User: The target is a response regulator receiver domain-containing protein from Belliella: MSRTEVLIIDDDPGVLFYHELMVKESGLSEKPLTFNNAEKALHYINSKRFEDINLLIFLDLNMPKVSGWELLDTLTKGNFKNIDQVIIVTSSLSLSDKAKAKEYKLVKNFWEKPLTEKNCKSLMDS
The starting design is a 69-residue minibinder: MNIKEKKEEFIKVIDDPKLKRKIERLFDLLEEFMKSDKYDWTDEDKESVIKWFLLHLEKIIKDAKEAKQ
How does it sit?

Model: The binder's second and third helices cover the target's helical stretch from Pro13 to Glu25, including the greasy Phe17, Tyr18 and Leu21. The loop between them reaches target Thr34, on a strand, while binder Lys22 and Arg25 pair with target Glu117 and Glu25. All structures and effects on binding here are computed predictions, not measurements.

User: How would you describe the impact of H56N on binding?

Model: Positive, by the prediction. In the third helix, Asn56 rests against target Tyr18 as histidine did, while binder Tyr39 loses some packing. The smaller side chain may fit more comfortably. H56N is carried forward.

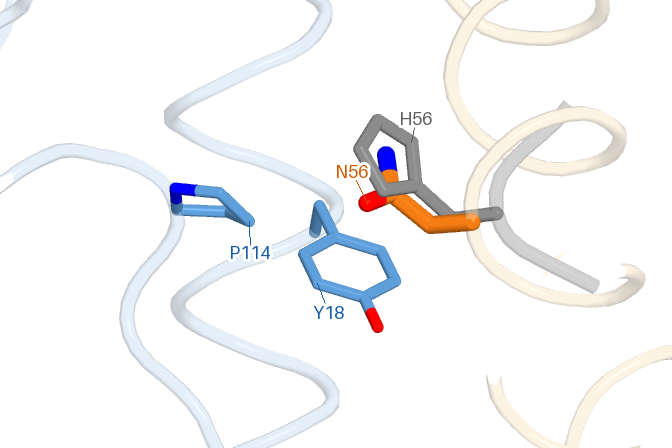
H56N beside target Tyr18 and Pro114, with the old side chain gray, the new one orange and target residues blue. Here and below, any dashes link polar atoms that lie close in one sampled model; the text counts only contacts that most of the models share.

User: Would swapping the best design so far for the D45S variant improve it?

Model: No, a predicted setback. Asp45, in the third helix, leans on target Pro13, and the shorter serine apparently cannot reach. The binder's loop also rearranges, gaining a salt bridge to target Glu20 but losing hydrogen bonds to Thr34.

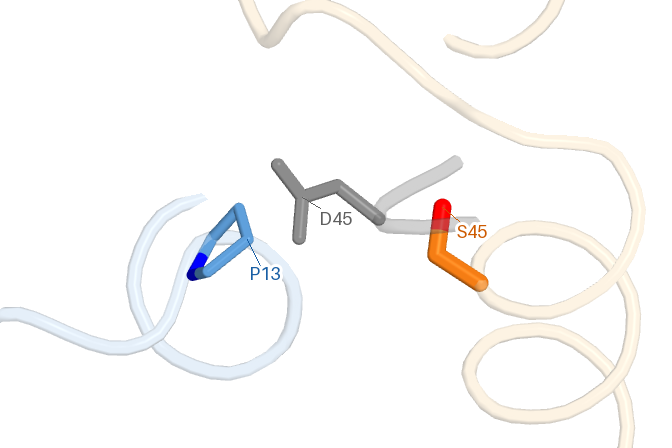
D45S with target Pro13.

User: Is this binder improved by K38G?

Model: It appears not; predicted binding worsens sharply. Lys38, in the loop, hydrogen-bonds to target Thr34, whereas glycine holds nothing. Other contacts slip too, suggesting that a floppier loop unsettles the interface.

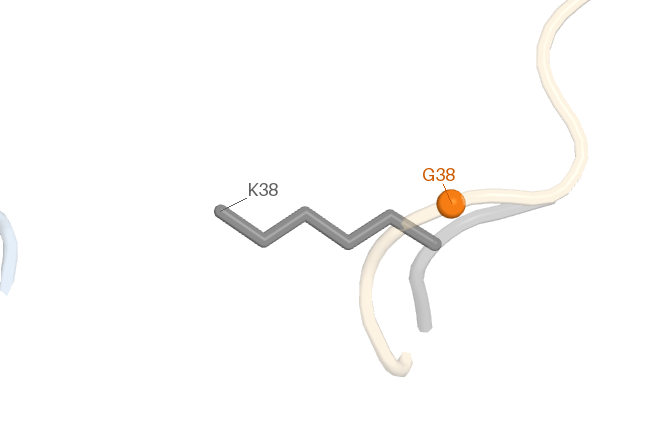
K38G, with the old binder laid onto the new pose.

User: Tell me if Y39K with V49N compromises binding.

Model: Yes, severely, in the prediction. Tyr39 hydrogen-bonds from the loop to target Thr34 and Phe35, and third-helix Val49 covers target Pro13, Gly14 and Phe17. With both replaced, no reliable bound arrangement emerges. Losing either the loop's grip or the nonpolar cover could be responsible.

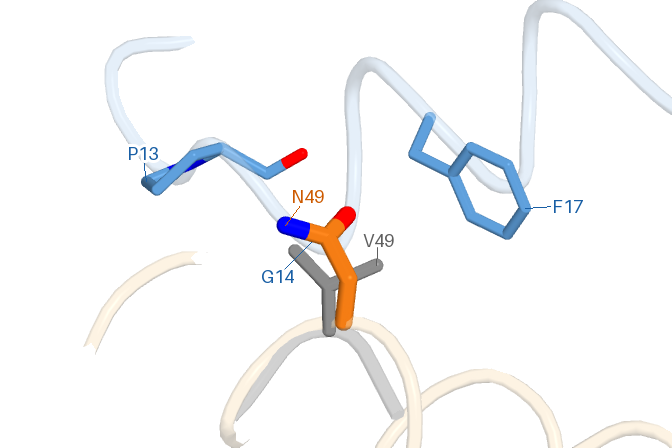
V49N, one of the paired mutations, with target Pro13, Gly14 and Phe17.

User: How would binding shift if the binder took on W52R?

Model: It is predicted to weaken. Trp52, in the third helix, spreads over target Gly14, Val15, Tyr18 and Pro114. Arginine keeps Gly14 and forms a salt bridge with target Asp12, which seems poor compensation for the aromatic packing.

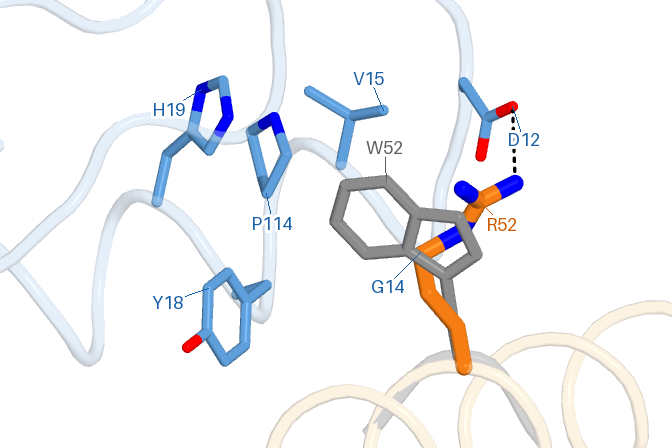
W52R with target Asp12, Gly14, Val15, Tyr18 and Pro114.

User: What is the impact of W52Y?

Model: Positive, the prediction says. Tyrosine still covers target Gly14, Val15 and Tyr18, though it gives up Pro114. A smaller aromatic ring may settle better against this helix. W52Y joins H56N in the best design so far.

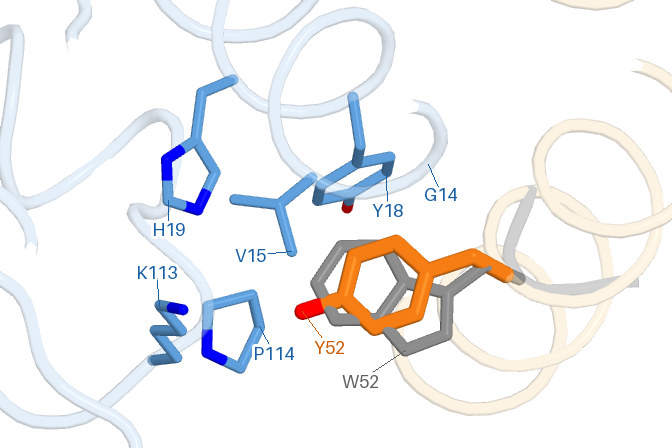
W52Y with target Gly14, Val15, Tyr18 and Pro114.

User: Would the N56W variant be a step up?

Model: No, a large computed setback. Tryptophan touches target Tyr18 and Pro114, as Asn56 now does, but binder Tyr52 loses its contact with Tyr18. The bulk probably crowds that neighbor, consistent with asparagine outdoing histidine.

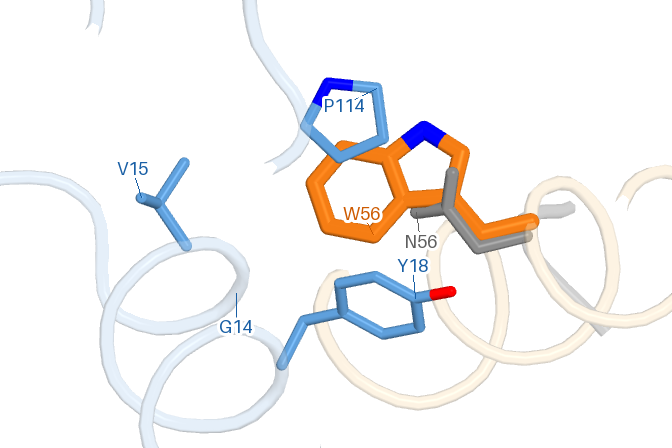
N56W with target Tyr18 and Pro114.

User: Does K22I improve the binder?

Model: It appears not; modelled binding falls steeply. Lys22, in the second helix, forms a salt bridge with target Glu117. Isoleucine is shorter, uncharged and finds no lasting partner, so that charge pair looks important.

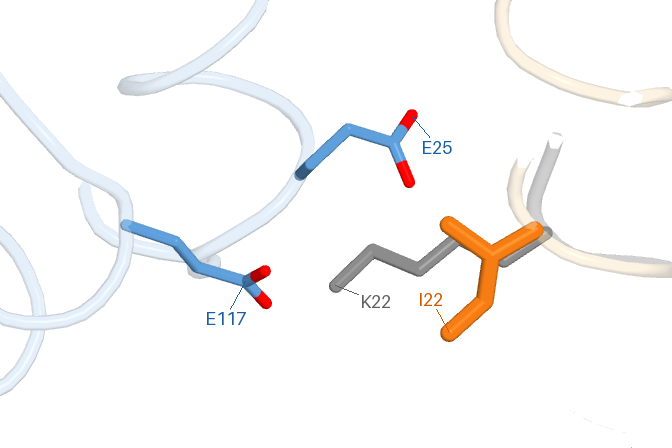
K22I with target Glu25 and Glu117.

User: Tell me whether F53W compromises binding.

Model: Yes, it is predicted to suffer badly. Phe53, in the third helix, sits against target Leu21, and with tryptophan the binder has no dependable placement. The larger ring may not fit.

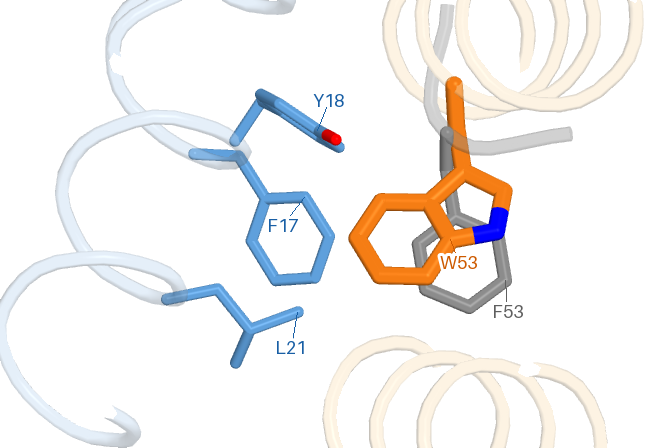
F53W with target Phe17, Tyr18 and Leu21.

User: How would binding shift with F53M?

Model: It is expected to weaken. Methionine keeps target Leu21 and also reaches Phe17 and Tyr18, so the contacts alone don't explain the loss. Phenylalanine's rigid ring may fill the space better than a flexible chain.

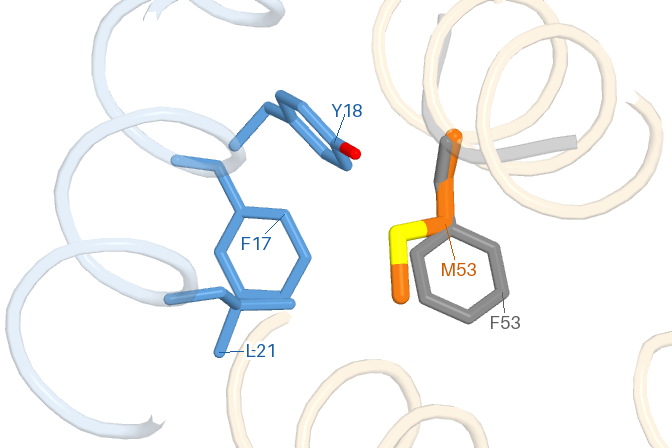
F53M with target Phe17, Tyr18 and Leu21.

User: How would you describe the impact of L29K with W41F?

Model: Positive, as computed. Second-helix Lys29 lies against target Leu21 as leucine did, and loop residue Phe41 meets target Pro13 as tryptophan did. The unchanged contacts don't explain the gain, and neither mutation can be credited alone. Both are kept.

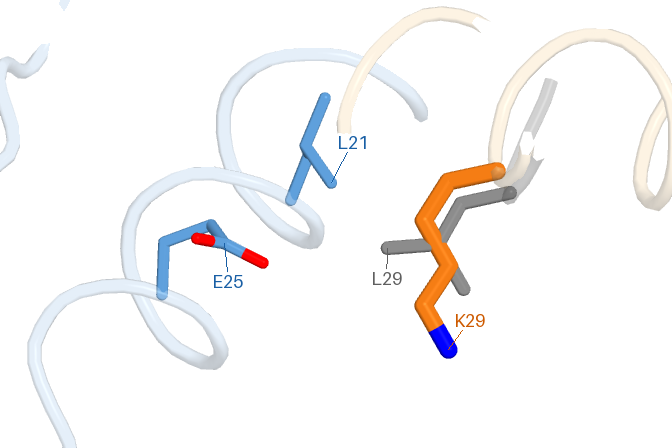
L29K, one of the paired mutations, with target Leu21 and Glu25.

User: Would switching to the I3V variant help?

Model: No, it's a lateral change in the prediction. Neither side chain engages the target from this first-helix position. Binder Arg25 adds packing against target Glu25 to no clear benefit, and Ile3 stays.

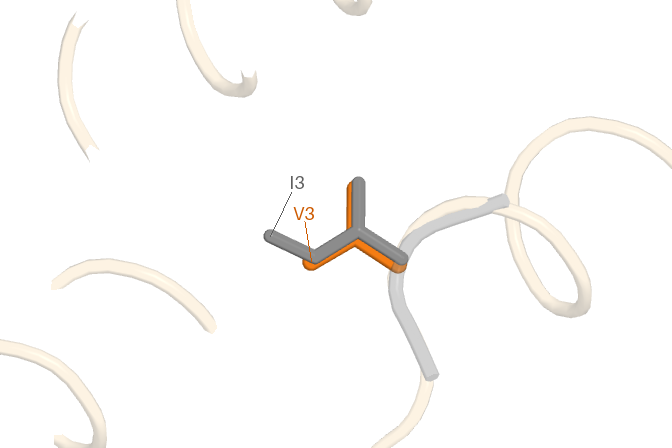
I3V, with no target residue close enough to draw.

User: Is the binder improved by N2D?

Model: It appears not; predicted binding hardly changes. Neither asparagine nor aspartate holds the target from the start of the chain, so the added charge probably has little to act on. Asn2 stays.

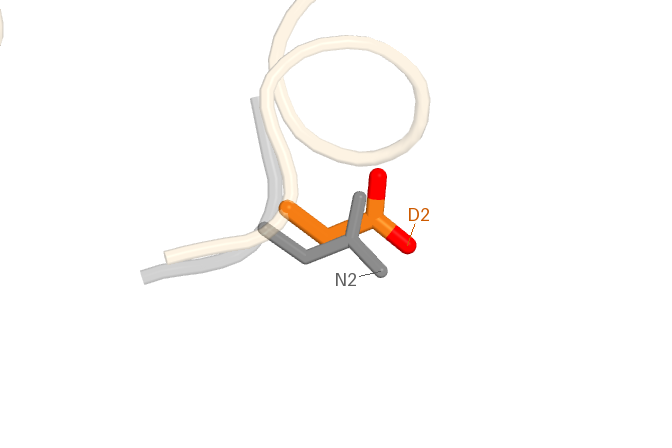
N2D, with no target residue close enough to draw.

User: Tell me if V49F with K59F compromises binding.

Model: Yes, heavily, as modelled. Phe49 keeps target Pro13 and Gly14 but loses Phe17. Farther along the third helix, Lys59 only grazes target Pro114, while Phe59 presses on it and Thr116. Binder Tyr52 shifts toward target His19, and binder Asp45 and Phe53 lose their packing. The added bulk may displace the helix, though either mutation could be responsible.

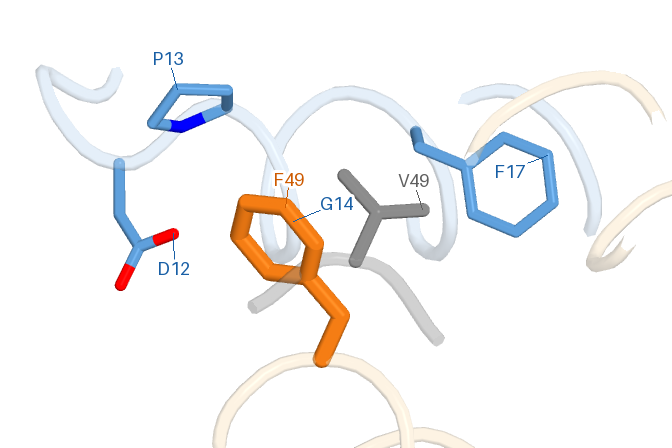
V49F, one of the paired mutations, with target Pro13, Gly14 and Phe17.

User: How would binding shift with Y52W?

Model: It is predicted to weaken. Tryptophan keeps target Gly14, Val15 and Tyr18 and regains Pro114, yet again trails tyrosine. Fit seems to matter more here than reach.

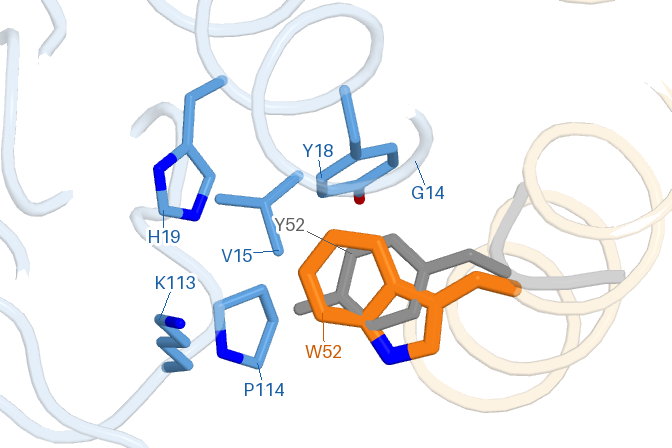
Y52W with target Gly14, Val15, Tyr18 and Pro114.

User: What impact does E24R have?

Model: Negligible, by the prediction. This second-helix position makes no lasting target contact with either charge, which probably explains the indifference. Glu24 stays.

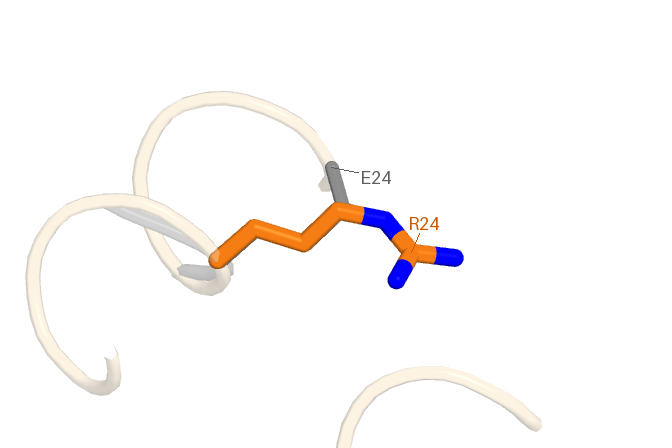
E24R, with no target residue close enough to draw.

User: Would the M34R variant beat the best design so far?

Model: No, it's a sideways move, as computed. Binder Met34, in the second helix, doesn't engage the target, and neither does arginine. The mutation isn't kept.

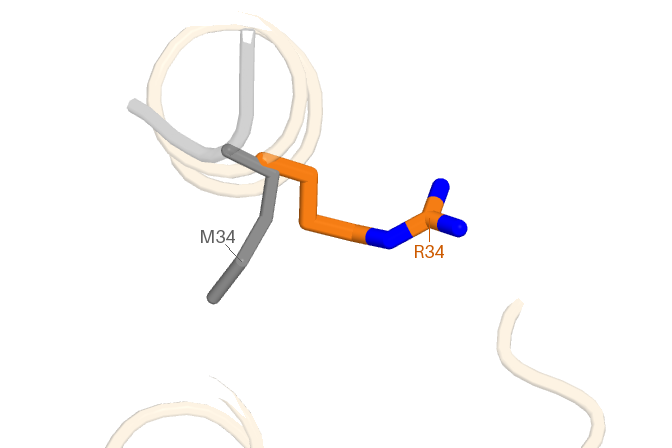
M34R, with no target residue close enough to draw.

User: Is the binder improved by S48N?

Model: It appears not; modelled binding stays about level. Ser48, in the third helix, just brushes target Asp12 and Gly14. Asparagine loses that touch, which seems to contribute little. Ser48 stays.

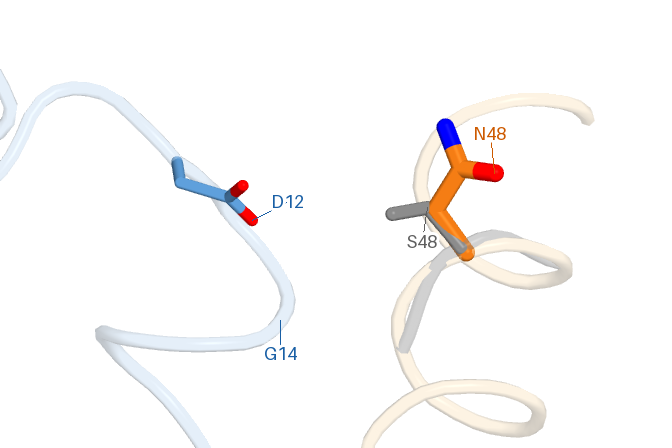
S48N with target Asp12 and Gly14.

User: Which design comes out best overall?

Model: The one carrying L29K, W41F, W52Y and H56N, whose confidently predicted interface is far better than the starting one: MNIKEKKEEFIKVIDDPKLKRKIERLFDKLEEFMKSDKYDFTDEDKESVIKYFLLNLEKIIKDAKEAKQ

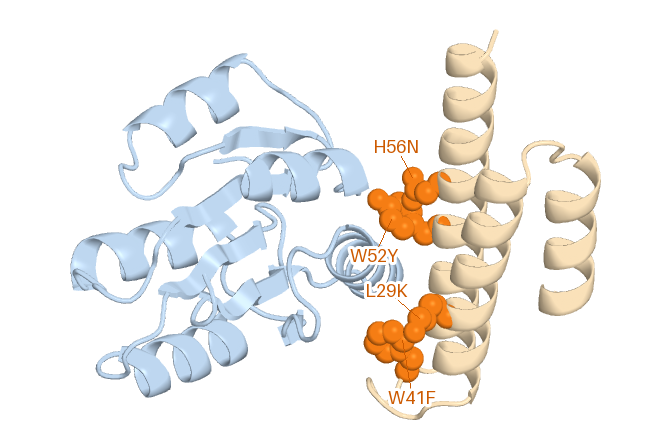
The final complex, with the target pale blue, the binder pale orange and side chains that differ from the start as orange spheres.

User: What does this target want from a binder?

Model: The predictions favor well-fitted cover of the target helix from Pro13 to Leu21. On the binder, that means tyrosine at 52 against target Gly14, Val15 and Tyr18, phenylalanine at 53 against Phe17 and Leu21, and a compact asparagine at 56 beside Tyr18 and Pro114. Binder Asp45 does better than serine at target Pro13. Binder Val49, Tyr39, Lys29 and Phe41 belong to the favored arrangement, though they were only changed in pairs. Binder Leu26, Leu30 and Phe33 add nonpolar cover but are untested.

Around that core, the predictions favor lysines at binder positions 22 and 38, which in the final design pair with target Glu117 and Glu20. They disfavor tryptophan at 52, 53 or 56, arginine at 52, methionine at 53, isoleucine at 22 and glycine at 38. The changes tried at 2, 3, 24, 34 and 48 make little predicted difference.